The target is a C1q domain-containing protein from Clupeocephala, possibly one domain of a longer chain.

Target sequence: MSEEKRRDEKRREEKRREEKRREEKRREENEVFYKIAFSASLSASGESKYTGPFNTEVTLKYTNVFVNTGNAYNSNTGIFTAPIRGVYTFRFSITGHGSDSSTGARLFKNGRHVVIAYCHQPTYSVSTTNGASLLLEVGDVVYVQLFPKSKIFDNGNFYNTFSGQLLFTV

Starting binder, a minibinder of 81 residues: MSRRERFARELEEIGPQELTVAADALQQFMEEEGIDDEEELKEFLDRLAEEGPPEMRRAIRVLRRNAGFLAEYAREQRAQQ

Co-folded model of the target and the binder:
């Protein structure tokens, strides 16, 4: 009876230690992916530059990276790739300046559009922003494409931005 | 099927507009109020459902049904700060 009770207590303690190690491993894994965030703009240059118009959708490459924690955003392609399943939030802004072309861009997930930021003003500067929270699977891609025949403007003021972050894993 | 898998399937049924509003409000509440307790989270979600737009109620119910899971994440997040 005393020996049996000691063996039972040892088994419970070993089970608790194993559960604690598993919880600690999960926490460490979540910590690594918990820090997924990026923010970028199209240009850091002080020179005025237009992008577009194009006849088709063109992926915007936000090459001036402010932050890319977790390295899920690729500035050479403009594509965010989800490294872990979870809910992510995204936001993008675009600016047009004195143009007969519209100012529009769409947020895409895996080739399907999610939301659009759109405005059209032939005079002065105009800015529009939009965003969404999305459930992403590992490997899902998110990017912004300039709307066909739209034109956007940038200089050293970072008018055109794209950002996103992991809110929680599932 | 695991809790994570059920939660993910429920989230797939929610449109991005509903999810965006509900999830952003939840994240802001958890960060600003420091909530990591399941019952407090449920109370917040109940208020959000009552005071907010009716079209967000489905997303809020999904989050509420999974409040225990979300509270665990809030505790994990705060422990790492």

Both the structures and the binding changes described here are computed by models, not measured in an experiment.

The first variant carries one mutation, E76Q, in helix 4 of the binder. In the starting design, E76 makes no lasting contact with the target. The mutation is predicted to stabilize the complex, so E76Q joins the running best. Q76 now packs against the target's Y34 and hydrogen-bonds to it. A likely reason is charge: glutamine is neutral, and this end of the binder lies near a target helix rich in glutamate, where another negative charge is poorly placed.

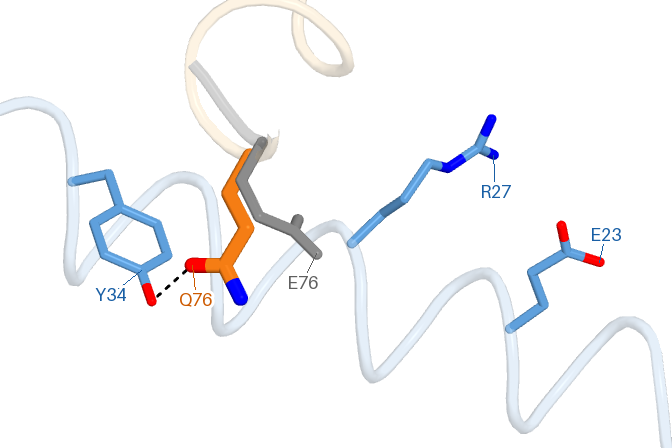
Close-up of E76Q with the target's E23, R27 and Y34; the old side chain is gray, the new one orange and the target's residues blue. Only one of the repeated predictions is pictured each time, with dashes for its possible hydrogen bonds; the text counts only contacts that most of the models share.

The next variant is R4K, in the binder's helix 1. R4 packs on V170, the last residue of the target chain shown. The mutation is predicted to destabilize the complex, and the running best keeps R4. The model does not settle on a reliable placement for this variant, so there are no new contacts to read. Both side chains are long and positively charged, and the contacts leave the result unexplained.

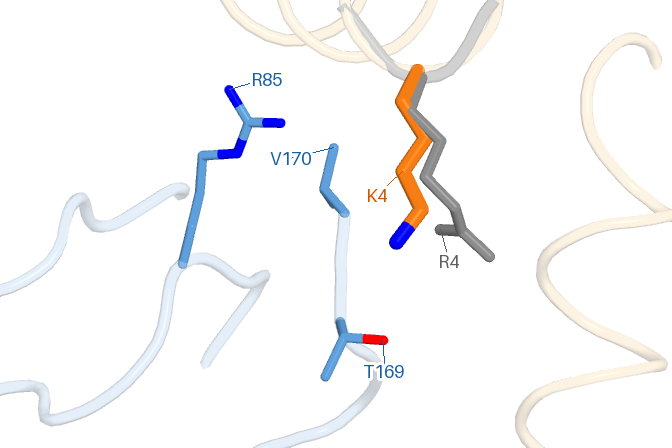
Close-up of R4K, laid onto the earlier design's pose, with the target's R85, T169 and V170.

Y73K returns to helix 4. Y73 packs on the target's L167, F168 and T169, part of a strand with a greasy surface. Here the variant is predicted to destabilize the complex strongly, and Y73 stays. Lysine gives up the aromatic ring and brings a positive charge, but again no trustworthy arrangement emerges, so how much either change matters cannot be read from contacts.

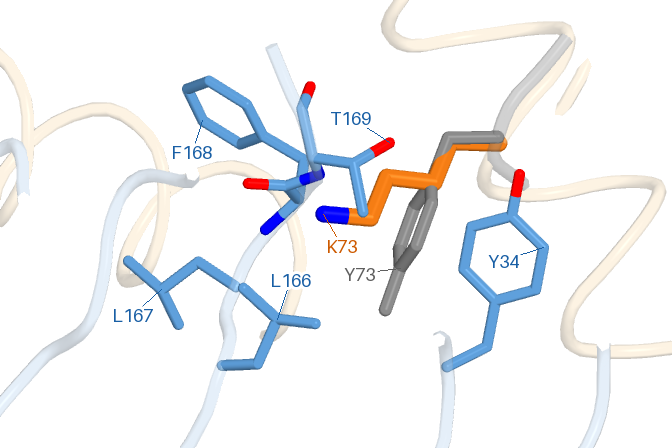
Close-up of Y73K, laid onto the earlier design's pose, with the target's Y34, L166, L167, F168 and T169.

E72Q sits one residue earlier on the same helix. E72 has no lasting contact with the target, and the mutation swaps a negative side chain for a neutral one of nearly the same size, just as E76Q does. This time the complex is predicted to be strongly destabilized, and E72 is retained. With no dependable pose for the variant and no old contact to lose, the interface offers no explanation.

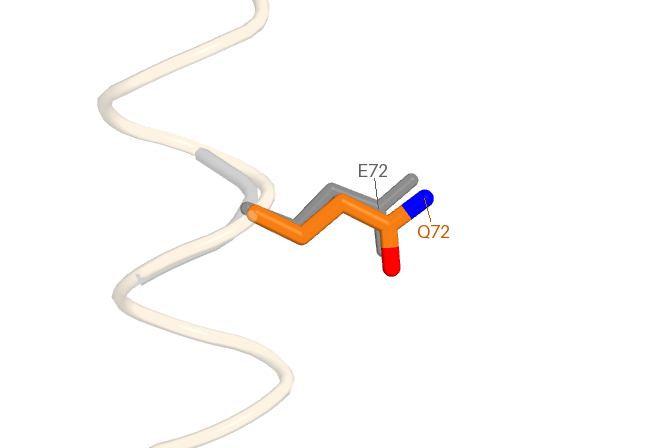
Close-up of E72Q, laid onto the earlier design's pose, with no target residue near enough to be drawn.

Now R4K comes back, paired with M56A. R4 still packs on V170 of the target, while M56, in helix 4, does not touch the target at all. Together the two mutations are predicted to stabilize the complex, and both enter the running best. K4 keeps its packing on V170 and forms a salt bridge with the target's E31, a sensible match of opposite charges. The binder's A8 also gains contact with V170, while Y73 loses L167 and Q77 loses a hydrogen bond to the backbone of Y34. Since R4K alone does poorly, M56A seems to matter in this pairing, though A56 makes no target contact that would show how.

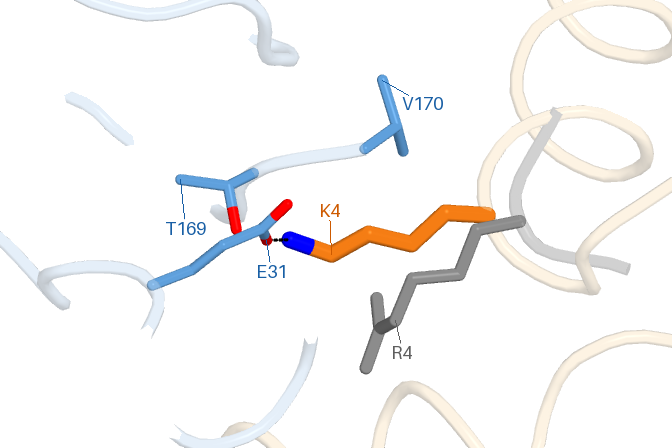
Close-up of R4K, with the old binder laid onto the new pose, and the target's E31, T169 and V170.

Q76V tests the residue introduced by the opening mutation. In the running best, Q76 now packs on the target's F33. Replacing it with valine is predicted to leave stability about the same, so Q76 remains. V76 packs on F33 too. Plausibly, a small greasy side chain can cover this phenylalanine about as well as the longer polar one when packing is all that is at stake.

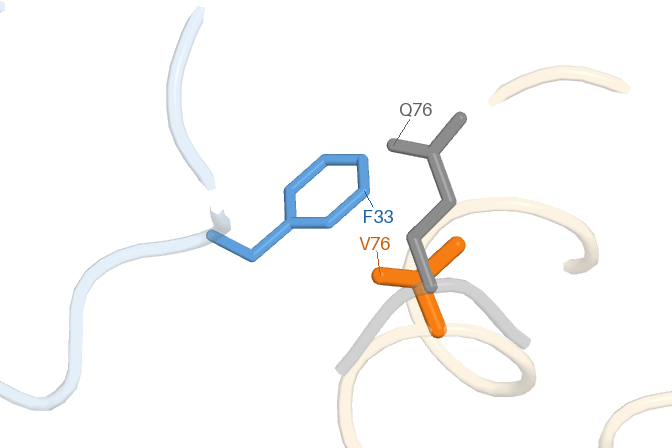
Close-up of Q76V with the target's F33.

A23V moves to helix 2. A23 only grazes the target's S133 and L167. The variant is predicted to stabilize the complex, and V23 is carried forward. V23 packs properly on S133, although the binder's L19 gives up its contact with V87. The likely gain is size: valine adds greasy bulk where alanine is too short to fill the space.

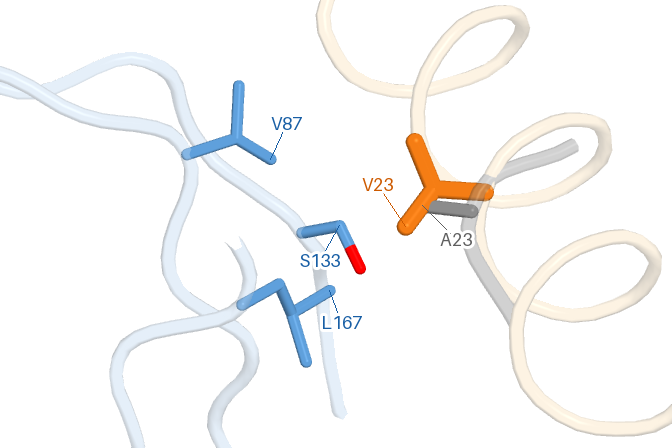
Close-up of A23V with the target's V87, S133 and L167.

L11M changes one greasy side chain for another in helix 1. L11 packs on the target's L135 and V170. The mutation is predicted to destabilize the complex strongly, so the running best keeps L11. M11 still reaches V170 and adds F168, but loses L135. Nearby, L19 gains S133 and V23 gains L167, while Q80 loses F33. Methionine is longer and more flexible than leucine, which may suit the space beside L135 less well.

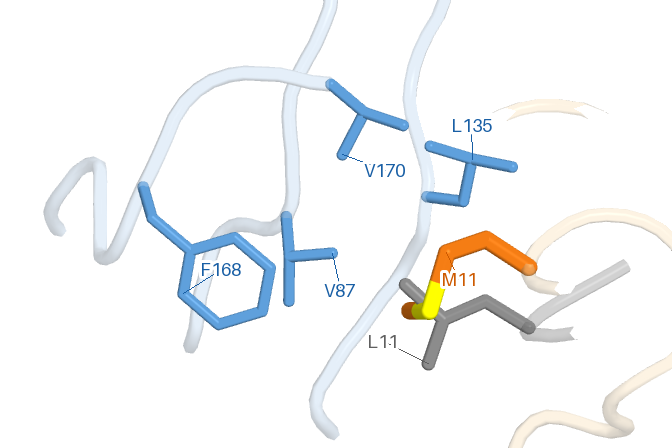
Close-up of L11M with the target's V87, L135, F168 and V170.

Another variant combines K4M and L11K, moving the positive charge from one helix 1 position to another. K4 packs on E31 and V170 and holds its salt bridge with E31; L11 packs on L135 and V170. The pair is predicted to be strongly destabilizing, and neither mutation is kept. The predicted pose is too uncertain to show replacement contacts. Methionine cannot pair with E31, and lysine places a charge among greasy residues, so both changes look unfavorable, but their effects are not separated.

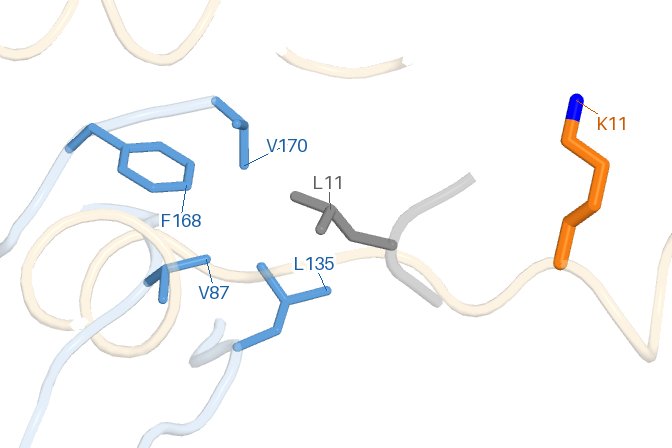
Close-up of L11K, laid onto the earlier design's pose, with the target's V87, L135, F168 and V170.

Next come three mutations to aromatic side chains: F7W, L70F and Y73W. F7 packs on the target's F168 and V170, L70 on F168, and Y73 on F33, F168 and T169. The combination is predicted to destabilize the complex strongly, and all three original residues stay. No reliable arrangement is found. All three new side chains are larger than the old ones, so crowding around F168 is a reasonable suspicion, but no single mutation can be blamed.

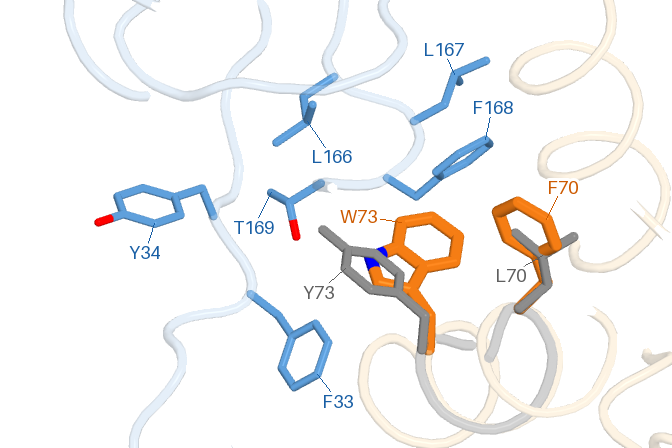
Close-up of Y73W and L70F, laid onto the earlier design's pose, with the target's F33, Y34, L166, L167, F168 and T169.

K4R, L63Y and Q81Y are then tried together. K4 has its contacts with E31 and V170, L63 in helix 4 has no lasting target contact, and Q81, at the binder's loose end, only brushes the target's K35. The variant is predicted to be far less stable, and the running best is unchanged. Without a dependable pose, the cause stays open. K4R preserves the charge, whereas the two tyrosines add considerable bulk.

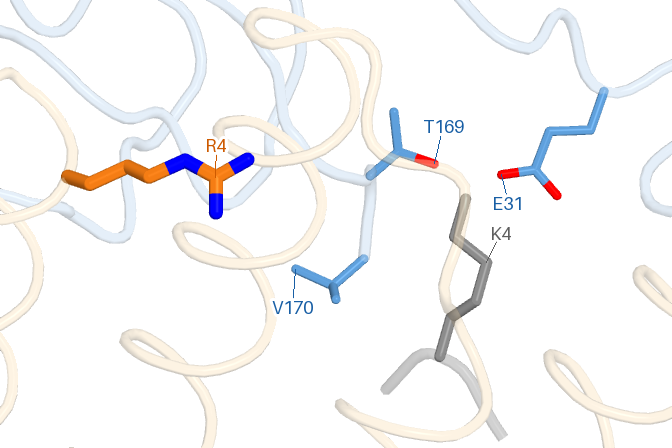
Close-up of K4R, laid onto the earlier design's pose, with the target's E31, T169 and V170.

F69L and Y73A trim two aromatic residues in helix 4. F69 lies at the edge of contact with the target's F168 and T169; Y73 packs on F33, F168 and T169. Their joint effect on stability is predicted to be close to nil, and both mutations are set aside. L69 has no lasting target contact, and A73 only skims F168. Yet K4 gains a hydrogen bond to T169, and Q77 gains one to the backbone of L167, while L11 loses V170. The new polar contacts may offset the lost packing.

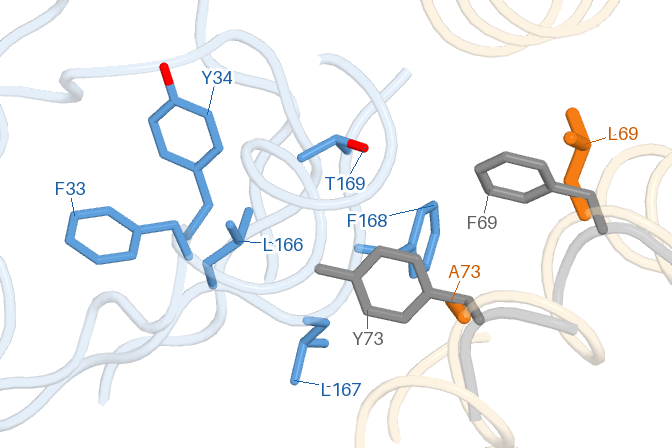
Close-up of Y73A and F69L with the target's F33, Y34, L166, L167, F168 and T169.

The following variant joins E72Q, Y73R and Q80S. E72 makes no lasting target contact, Y73 packs on F33, F168 and T169, and Q80 packs on F33. Together they are predicted to stabilize the complex, and all three are carried forward. R73 packs on F33, L167 and F168 and hydrogen-bonds to the backbone of Y34, L166 and L167. Q72 packs on the target's E29, and S80 still packs on F33. Elsewhere, K4 hydrogen-bonds to T169, P16 gains L134 and L19 regains V87, while L11 loses V170. Arginine's several hydrogen-bonding groups probably suit the exposed backbone here, but the three mutations share the credit.

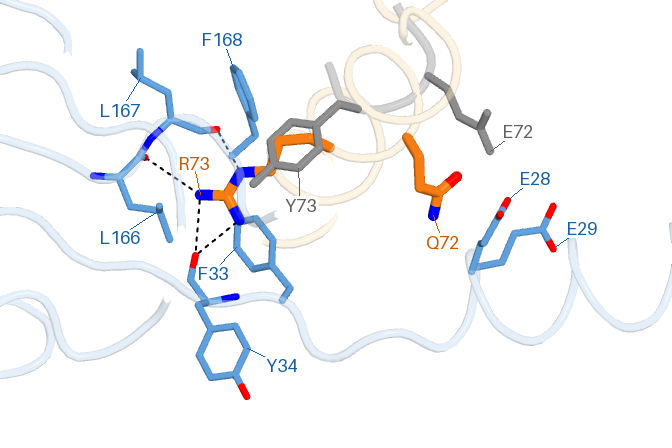
Close-up of Y73R and E72Q with the target's E28, E29, F33, Y34, L166, L167 and F168.

Q76V is tried again in this changed setting. Q76 still packs on F33, but now also hydrogen-bonds to the backbone of the target's E31. This time the mutation is predicted to destabilize the complex, and Q76 stays. V76 packs on V32 and F33, but has no polar group to replace the hydrogen bond. Contacts from F69 to E28, Q72 to E29 and R73 to F33 also disappear. The lost hydrogen bond is a likely reason why valine costs more here than before.

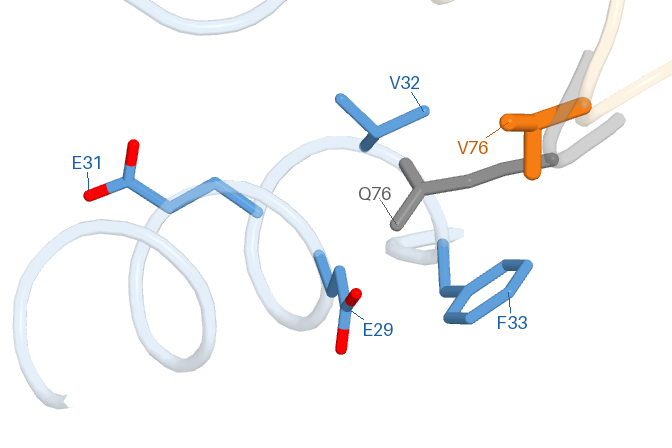
Close-up of Q76V with the target's E29, E31, V32 and F33.

F7L, L70Y and Q76K form another triple. F7 packs on the target's F168 and V170, L70 on F168, and Q76 on F33 while hydrogen-bonding to the backbone of E31. The set is predicted to be strongly destabilizing, so none of it is adopted. The model gives no pose firm enough to interpret. Leucine fills less space than phenylalanine, and tyrosine brings a polar group to a greasy spot, but the individual costs are unknown.

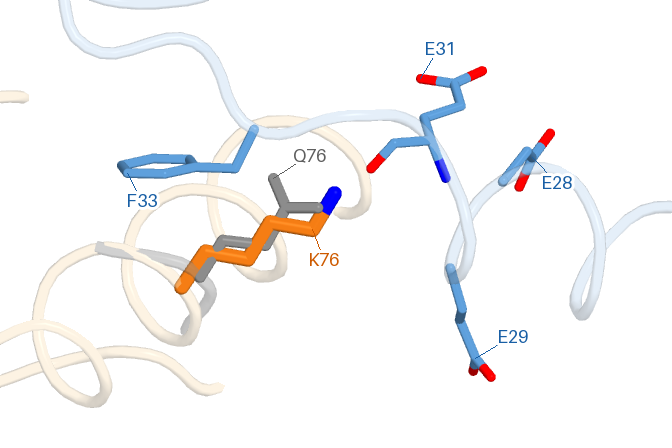
Close-up of Q76K, laid onto the earlier design's pose, with the target's E28, E29, E31 and F33.

L63F stands alone. L63, in helix 4, comes only marginally near the target's F168. The mutation is predicted to destabilize the complex strongly, and L63 is kept. F63 has no lasting target contact, and contacts are lost at a distance: P16 with L134, Q76 with the backbone of E31, and S80 with F33. The larger ring may disturb how the binder itself packs.

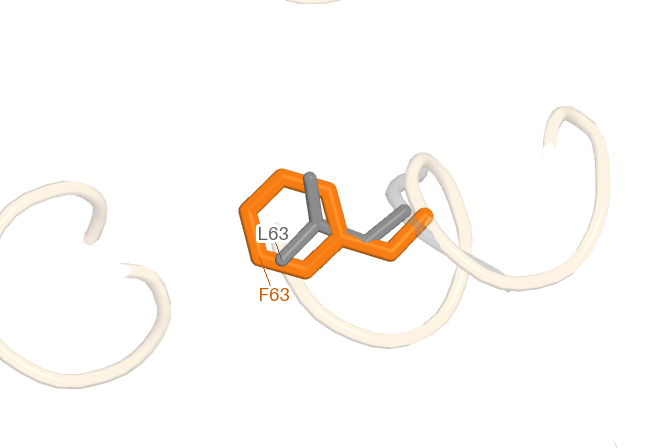
Close-up of L63F, with the old binder laid onto the new pose and no target residue near enough to be drawn.

L11M and R73Y are now combined. L11 packs on L135, while R73 packs on F33, L167 and F168 and hydrogen-bonds to the backbone of Y34, L166 and L167. The pair is predicted to destabilize the complex strongly, and the running best keeps L11 and R73. M11 reaches F168 and V170 but misses L135. Y73 retains the packing and the hydrogen bond to Y34's backbone, but not those to L166 and L167. Q76 also loses its bond to E31's backbone. Tyrosine has fewer hydrogen-bonding groups than arginine, which may contribute alongside the change at 11.

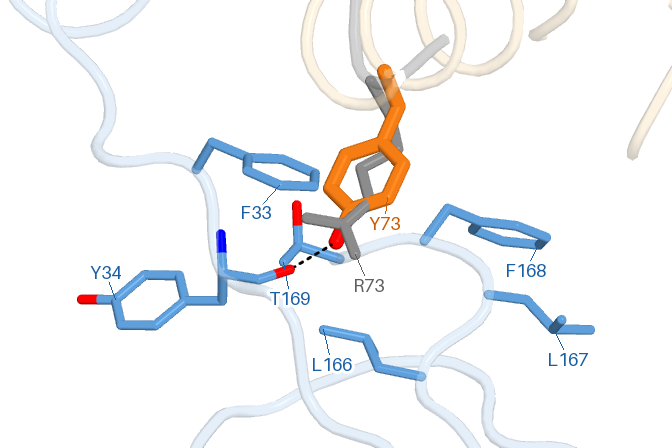
Close-up of R73Y with the target's F33, Y34, L166, L167, F168 and T169.

The overall best is therefore the running best with R4K, A23V, M56A, E72Q, Y73R, E76Q and Q80S, predicted to form a much more stable complex than the starting design.

Final binder: MSRKERFARELEEIGPQELTVAVDALQQFMEEEGIDDEEELKEFLDRLAEEGPPEARRAIRVLRRNAGFLAQRARQQRASQ

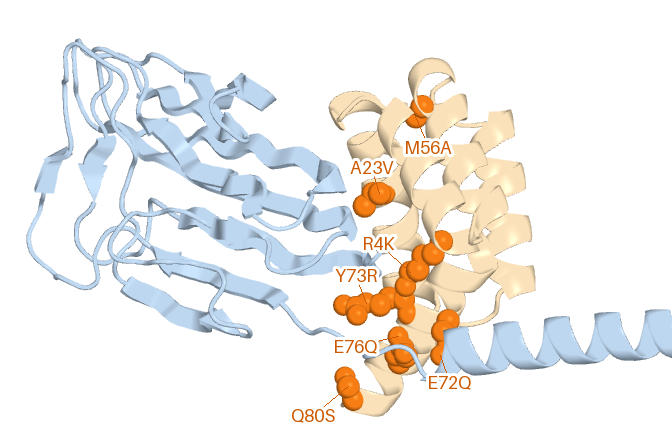
The whole final complex, with the target pale blue, the binder pale orange and the side chains that differ from the start shown as orange spheres.

What this target wants, according to the predictions, is a greasy core with well-placed polar contacts around it. At position 11, leucine is favored beside the target's L135; methionine does badly alone and in combination. Position 23 favors valine over alanine, against S133 and L167. F7 and L70 cover F168, and their replacements fail, though only in groups.

Around that core, position 4 favors a positive charge near E31, but lysine helps only alongside M56A, and arginine's return is tested only with two tyrosines. Position 76 favors a neutral side chain that can hydrogen-bond to backbone; valine is harmless only when no such bond is at stake. At 73, arginine reaches both greasy surface and backbone, while lysine fails in an earlier background, so positive charge alone is not enough. E72Q fails alone but is accepted with Y73R and Q80S, a reminder that a mutation's value depends on its surroundings.

The predictions advise against enlarging L63, even though it hardly meets the target, and against changing several core residues at once.